Client: My target is a DUF3006 domain-containing protein from Clostridia, possibly a single domain of it: MKYIIDRLEEGLAICETELRKRISVPVSHLPKEVKEGDVLREEEGRFFLDSEETDKRRREMKKKLMDLFE

My starting nanobody is: QVQLVESGGGSVQAGGSLRLSCAASGNFASIGAMGWFRQAPGKEREGVAALDTKVDIYYYADSVKGRFTVSLDNAKNTVYLQMNSLKPEDTALYYCAAAERGPSPYDPYGPKFKYWGQGTQVTVSA

Co-folded model of the target and the binder:
């Protein structure tokens, strides 16, 4: 399951799944370098930064931003 | 619910620099993207640069890449356009614009730039 970090509050990362469900993950359970917009993957209850999906999402968001000009 | 006020326009010689500012007031939390458009005499309005108000995502038109930088000061709800190495072709009326934040990170923006400033003139002489 892939999770997008929507925002970081003190102590919590508020994430949204591909199915539009919202979850909260303690920041202490996440890699130290995560930021808003990063994509996490879950494996057996643990969360990891998915750098490949994060890069893909950043390209997709850039395209959505570009599409606003058209 | 959001008002945009541009400033910083003026006249400069080719090769010079200007910094435009766009102060946003009202419900800034409802804004997902901000950016700059320009319209030269006799030409259609074109997008110049934009940013996402939450994540580090930027877009620049090919004609301004490497010369212009868009940035946001969240404390002041103000977006800037730093314009360097200006050319006469950059002469235009520059508009600040904002798009609403979408309902989720999968739909991050509304369908268009909804809020617009009145524009600030930039004139670059040879």
């Amino acid at each position: 399951m892939k999770y997008i970090i929507d925002r970081l509050e003190e102590g919590l990362a508020i994430c949204e799944t591909e199915l539009r469900k919202r979850i909260s993950v303690p920041v202490s359970h996440l890699p130290k370098e995560v930021k808003e917009g990063d994509v996490l993957r879950e494996e057996e209850g643990r969360f990891f930064l998915d750098s490949e999906e994060t890069d893909k999402r950043r390209r997709e968001m850039k395209k959505k931003l570009m599409d606003l000009f058209e | 619910q959001v008002q945009l006020v541009e400033s910083g326009g003026g006249s400069v010689q080719a090769g010079g620099s200007l910094r435009l500012s766009c102060a946003a007031s009202g419900n800034f939390a409802s804004i997902g993207a901000m950016g700059w458009f320009r319209q030269a005499p006799g030409k259609e309005r074109e997008g110049v640069a934009a940013l996402d108000t939450k994540v580090d995502i930027y877009y620049y038109a090919d004609s301004v890449k490497g010369r212009f930088t868009v940035s946001l000061d969240n404390a002041k709800n103000t977006v800037y356009l730093q314009m360097n190495s200006l050319k006469p072709e950059d002469t235009a009326l520059y508009y600040c614009a904002a798009a609403e934040r979408g309902p989720s990170p999968y739909d991050p923006y509304g369908p268009k730039f909804k809020y617009w400033g009145q524009g600030t003139q930039v004139t670059v002489s040879a």

Where do they meet?

Consultant: The target offers a greasy helical face of M61, L65, M66, L68 and F69, bordered by basic R57, R58, K62 and K64. Nearby, I4 lies on a strand among acidic D6, E16, E18 and E36. The nanobody reaches both patches through CDR2 and CDR3, while its framework F37 rests on target F69. Numbering is sequential along each chain, with no antibody scheme. All the structures and substitution effects we discuss are computed, not measured.

Client: Take A to S at position 33, I to T at position 57, Y to W at position 59 and P to L at position 108. In CDR1, A33 grazes target L65 and L68. In CDR2, I57 touches target R58, M61 and K62, and Y59 covers L65, M66 and F69. In CDR3, P108 meets target M61 and K64.

Consultant: Computed binding goes down sharply. No reliable pose emerges, so the responsible substitution is unclear.

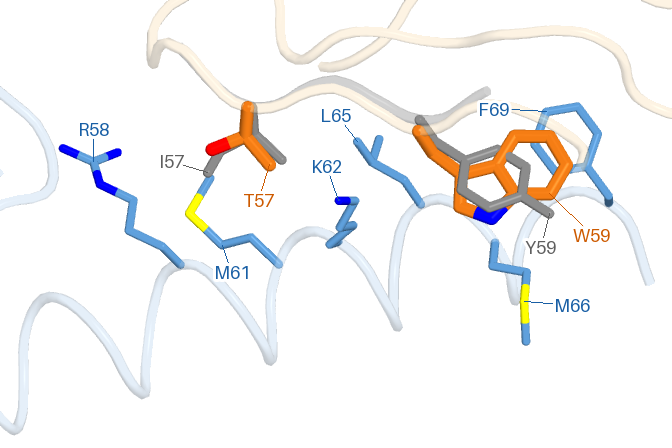
Y to W at position 59 and I to T at position 57 near target M61, L65 and F69, with old side chains gray, new ones orange and target residues blue. The close-ups each come from a single predicted structure, whose polar contacts are dashed; some don't hold up in repeat predictions, and the text doesn't count them.

Client: What about I to L at position 57 with P to L at position 105? CDR3's P105 sits against target I4, D6 and E16, and its backbone hydrogen-bonds to R57.

Consultant: Predicted affinity is about the same. Binder L57 loses target R58, while L105 adds a backbone hydrogen bond to target E16. Small gains and losses may cancel, and the starting design remains the baseline.

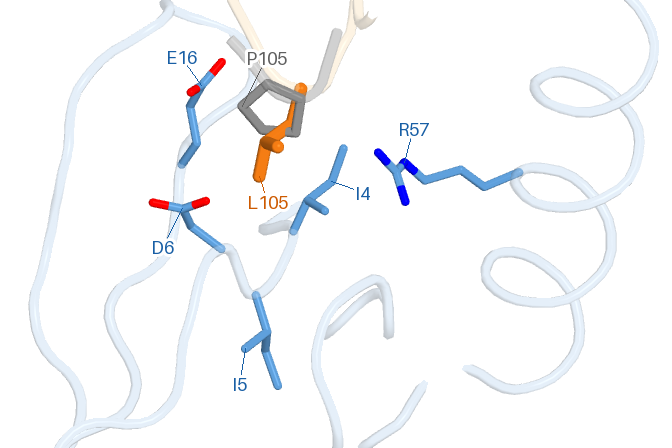
P to L at position 105, with target I4, D6, E16 and R57.

Client: And Y to N at position 106? This CDR3 ring lies across target I4, E16, T17, E18 and R20.

Consultant: Computed binding hardly moves. The asparagine gives up that packing and makes a backbone hydrogen bond with target K64, which might compensate. The baseline stays.

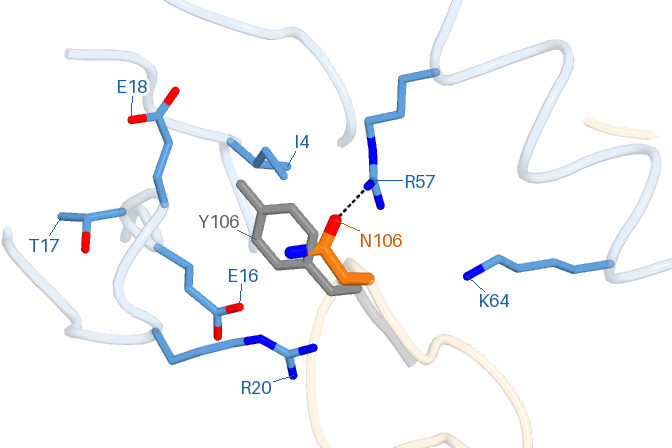
Y to N at position 106, with target I4, E16, E18 and K64.

Client: Suppose we make Y to A at position 59, removing the ring over target L65, M66 and F69.

Consultant: The calculation is essentially indifferent, so we keep tyrosine. Alanine still reaches those residues, suggesting the ring adds little here.

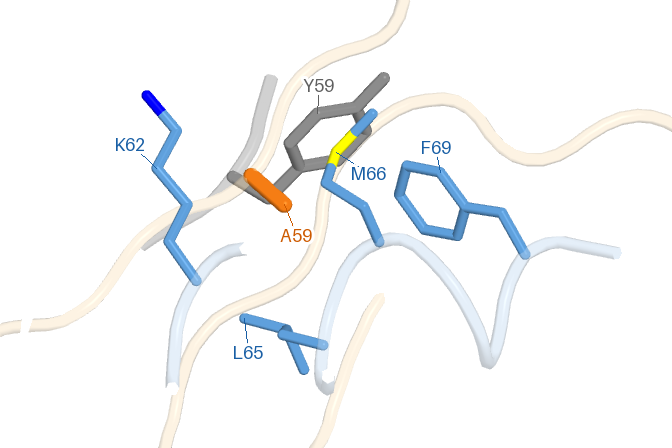
Y to A at position 59, with target L65, M66 and F69.

Client: How about I to V at position 57, against the target helix, plus P to D at position 105, beside target I4, D6 and E16?

Consultant: Predicted affinity is higher, and both substitutions enter the baseline. Valine keeps isoleucine's partners. Aspartate gains a backbone hydrogen bond to target E16, but so does leucine, and its charge sits near acidic D6 and E16, where repulsion is expected. The contacts don't explain the gain, and neither substitution can take sole credit.

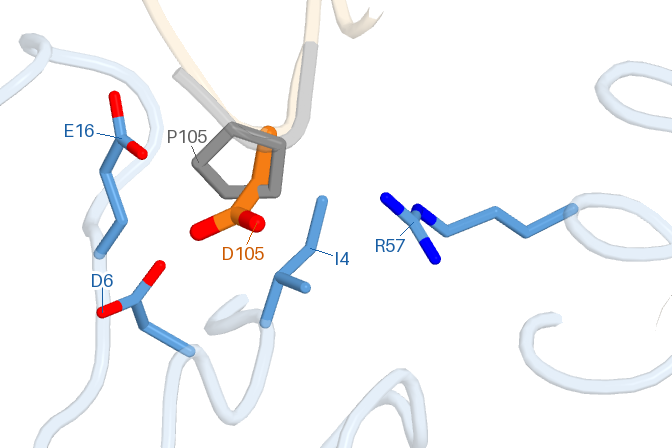
P to D at position 105, with target I4, D6, E16 and R57.

Client: Consider Y to F at position 109, where CDR3 leans on target K64, L65 and L68.

Consultant: Computed binding goes up, making this the baseline. The ring keeps its partners, while binder Y106 gains contact with target K2 and a hydrogen bond to E16's backbone. Losing the hydroxyl may suit the leucines, or let the loop settle differently.

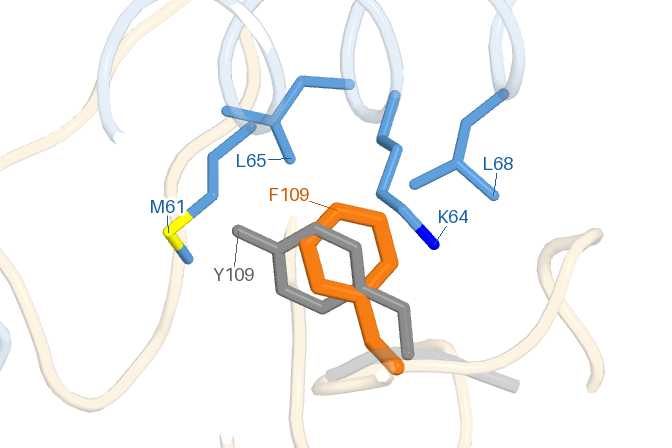
Y to F at position 109, with target K64, L65 and L68.

Client: What does Y to F at position 106 do? That tyrosine now touches target K2, I4, E16, T17 and E18, hydrogen-bonding to the backbone of K2, E16 and E18.

Consultant: This variant is expected to be a weaker binder. The packing survives but the hydrogen bonds vanish, so the hydroxyl probably helps in this baseline.

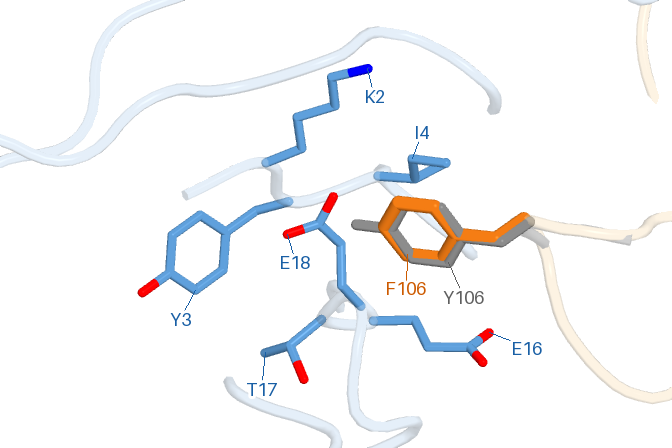
Y to F at position 106, with target K2, I4, E16 and E18.

Client: Within CDR3, take P to S at position 103, S to D at position 104, D to Y at position 105 and K to R at position 112. P103 brushes target R20, S104 rests against it, D105 meets I4 and D6, and K112 skims L68.

Consultant: The calculation strongly disfavors the set and finds no dependable pose. Altering consecutive residues could reshape the loop, but that is conjecture.

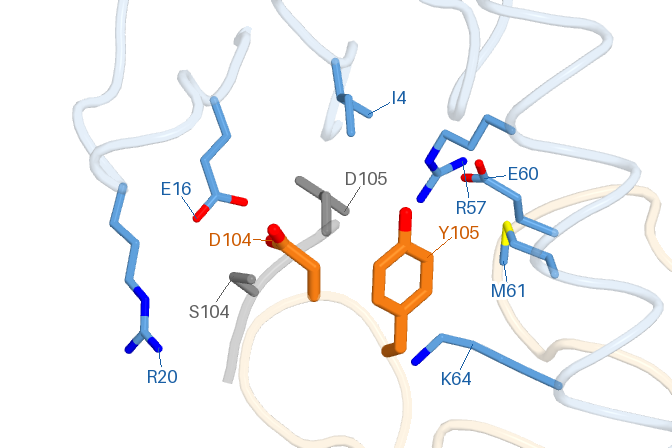
D to Y at position 105 and S to D at position 104, overlaid on the baseline pose near target I4, E16 and R20.

Client: Now Y to F at position 106, P to V at position 108, F to I at position 109 and F to I at position 113, all in CDR3. Y106 binds the target's strand patch, P108 touches M61, F109 covers K64, L65 and L68, and F113 covers L68 and F69.

Consultant: Predicted affinity is lower. F106 lacks the hydrogen bonds, I109 hardly reaches the target leucines, and I113 retains only target F69. Thinner helix coverage may contribute, though the substitution at 106 is already disfavored alone.

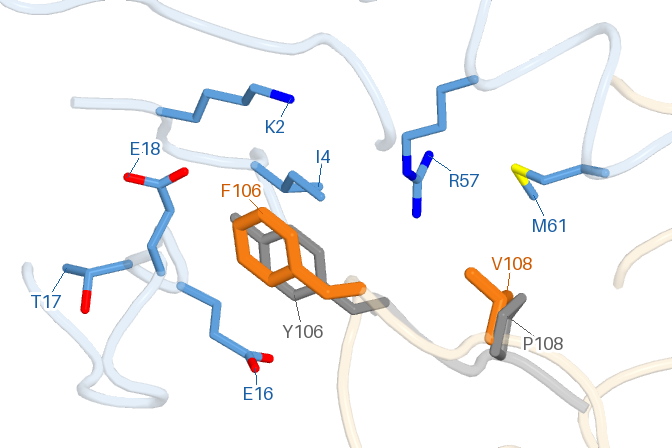
Y to F at position 106 and P to V at position 108, with target I4, E16 and M61.

Client: What if Y to F at position 106, on the strand patch, comes with G to R at position 110? That CDR3 glycine only grazes target L68.

Consultant: Computed binding goes down. Arginine finds no new partner, and the missing hydrogen bonds at 106 could account for the drop.

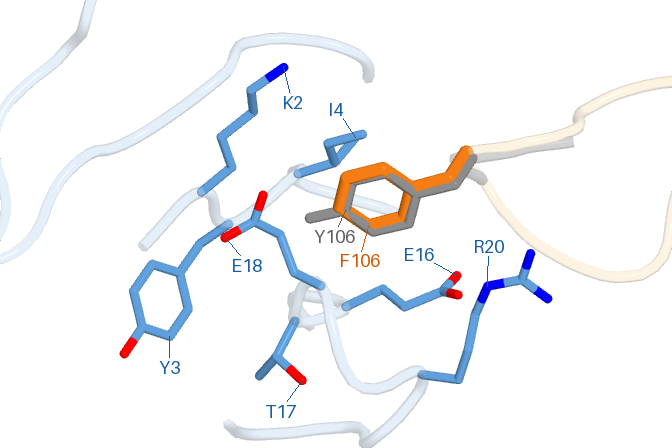
Y to F at position 106, with target K2, E16, E18 and R20.

Client: How does P to S at position 103, lightly touching target R20, fare with D to G at position 107? CDR3's D107 currently forms a salt bridge with target K64.

Consultant: It is expected to be a much weaker binder, with no trustworthy pose. Removing proline and adding glycine could both loosen the loop, and glycine cannot make that salt bridge.

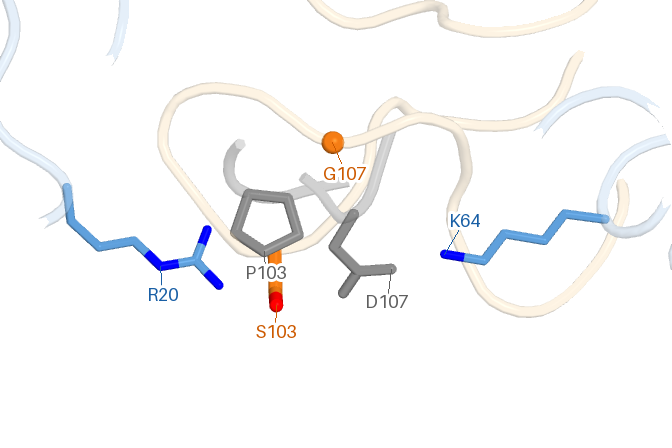
D to G at position 107 and P to S at position 103, with target R20 and K64.

Client: And A to V at position 99, where the base of CDR3 meets target L68?

Consultant: Predicted affinity is far lower. Valine still touches L68, but the pose shifts: CDR2 loses contacts with target R58, M61 and K62, and binder D105 pairs with target K64. There seems to be too little room for a branched side chain.

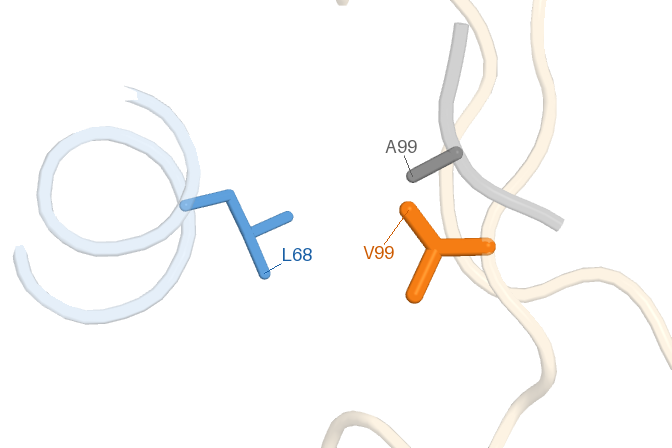
A to V at position 99, with target L68.

Client: Take K to Y at position 54 and F to V at position 109. CDR2's K54 makes a salt bridge with target D6 and hydrogen-bonds to its backbone, while F109 covers target K64, L65 and L68.

Consultant: Computed binding goes down steeply. Y54 merely brushes target E36, and V109 scarcely reaches L68. Binder R101 picks up a salt bridge to D6, but apparently cannot offset losing both the lysine and the ring.

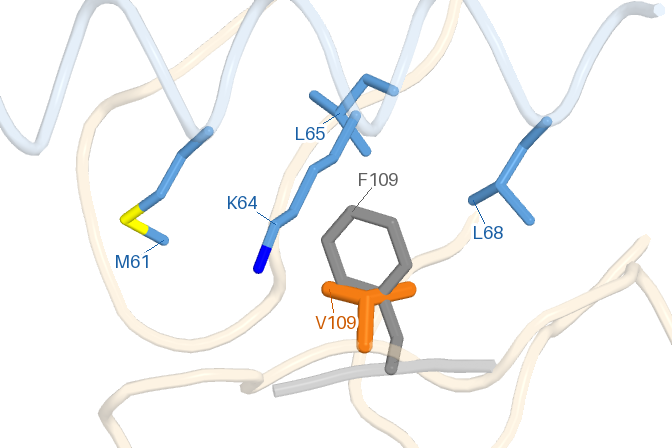
F to V at position 109, with target K64, L65 and L68.

Client: What about K to R at position 54, Y to F at position 106, F to Y at position 109 and F to V at position 113? Those residues currently engage target D6, the strand patch, the K64 to L68 stretch, and L68 with F69, respectively.

Consultant: This variant is favored by the calculation and becomes the baseline. R54 bridges both target D6 and E36, plausibly because arginine spreads its charge over a broad tip. V113 keeps target F69, which binder A33 now touches too. F106 is disfavored alone, and Y109 reverses an earlier gain, so the substitutions at 54 or 113 may outweigh them, though neither is isolated.

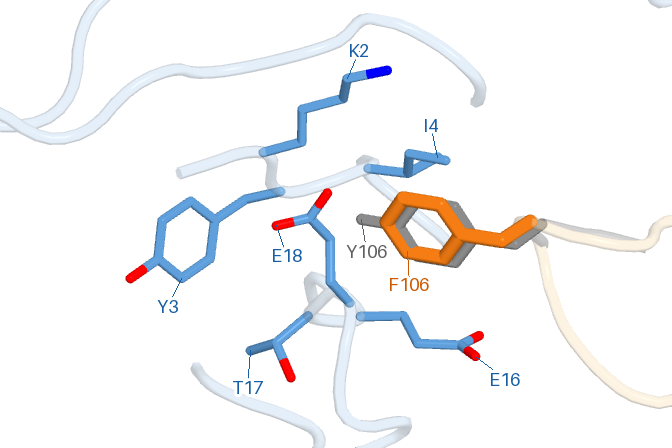
Y to F at position 106, with target K2, I4, T17 and E18.

Client: From there, consider F to M at position 106, which spans target K2, I4 and E16 to E18, with Y to H at position 109, on target K64, L65 and L68.

Consultant: Predicted affinity is much lower. Methionine holds only I4, histidine loses L65, and binder R54 lets go of target E36. Reduced coverage of both patches is a likely cause.

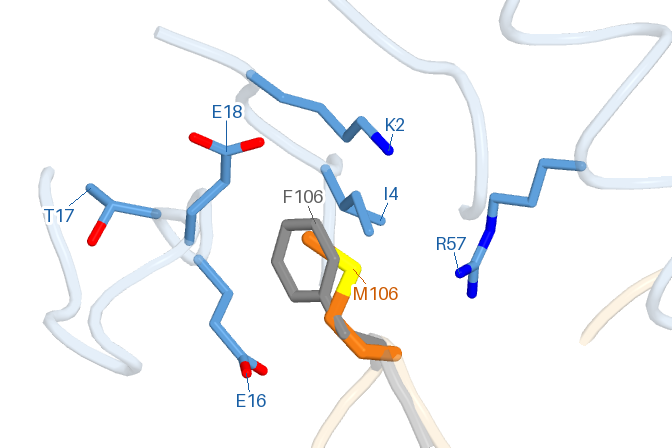
F to M at position 106, with target K2, I4, E16 and E18.

Client: Suppose we combine V to P at position 55, D to W at position 105, Y to S at position 109 and P to I at position 111. CDR2's V55 touches target E36 and M61, D105 meets I4, D6 and E16, Y109 lies on the helix, and CDR3's P111 skims L68.

Consultant: That is heavily disfavored by the calculation. W105 extends to target E36 and G37, and I111 takes over the helix packing that S109 loses. However, P55 has no lasting contact and binder R54 loses both salt bridges, so the added bulk may come at CDR2's expense.

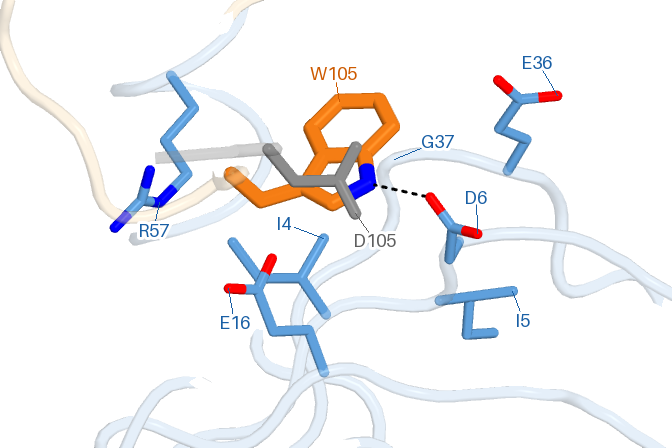
D to W at position 105, with target I4, D6, E36 and G37.

Client: And Y to W at position 59, A to T at position 99, D to Y at position 105 and P to I at position 108? Y59 covers target L65, M66 and F69, A99 touches L68, D105 meets I4, D6 and E16, and P108 contacts M61 and K64.

Consultant: Computed binding goes down a long way, although W59 reaches target E70 and I108 adds R57 and E60. Y105 leaves target D6, and T99 hardly touches L68. Threonine branches like valine, making position 99 a suspect, though the effects cannot be separated.

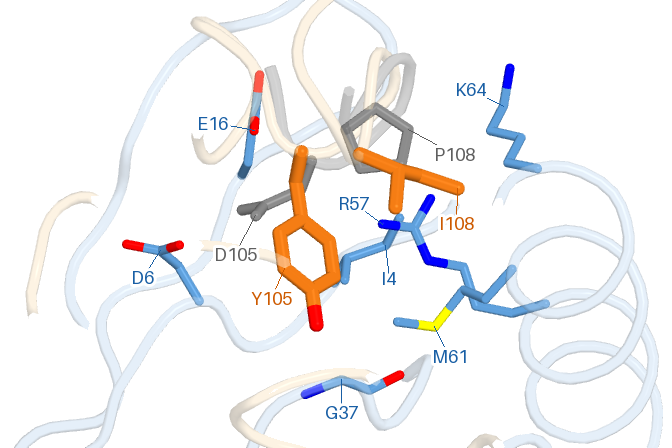
D to Y at position 105 and P to I at position 108, with target I4, R57, M61 and K64.

Client: Which design comes out best overall?

Consultant: The current baseline, carrying R54, V57, D105, F106 and V113, with tyrosine restored at 109. Its predicted affinity is far higher than the starting design's, and the modelled interface is moderately confident.

Its sequence is: QVQLVESGGGSVQAGGSLRLSCAASGNFASIGAMGWFRQAPGKEREGVAALDTRVDVYYYADSVKGRFTVSLDNAKNTVYLQMNSLKPEDTALYYCAAAERGPSDFDPYGPKVKYWGQGTQVTVSA

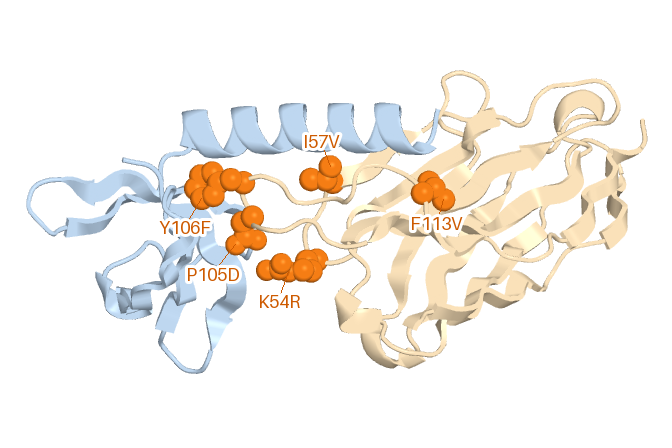
The final complex, with the target pale blue, the binder pale orange and side chains differing from the start as orange spheres.

Client: So what does this target want from a binder?

Consultant: The predictions favor covering both patches. For the acidic one, they favor a positive side chain at binder position 54, facing target D6 and E36, and an aromatic ring at 106 over target I4, although asparagine is tolerated in the starting design. Aspartate fits at 105 despite the neighboring acids.

On the helix, they favor phenylalanine or tyrosine at binder position 109, compact hydrophobic residues at 55 and 57 against target M61, and alanine at 99 against L68. Binder A33, F37, A50, Y59 and V113 surround target F69, though 59 and 113 need not be aromatic.

Avoid branching at 99. The calculation also disfavors variants that lose the ring at 109, replace the prolines at 103 or 108, or put an aromatic at 105, but those substitutions appear only in combinations, so their individual costs remain uncertain.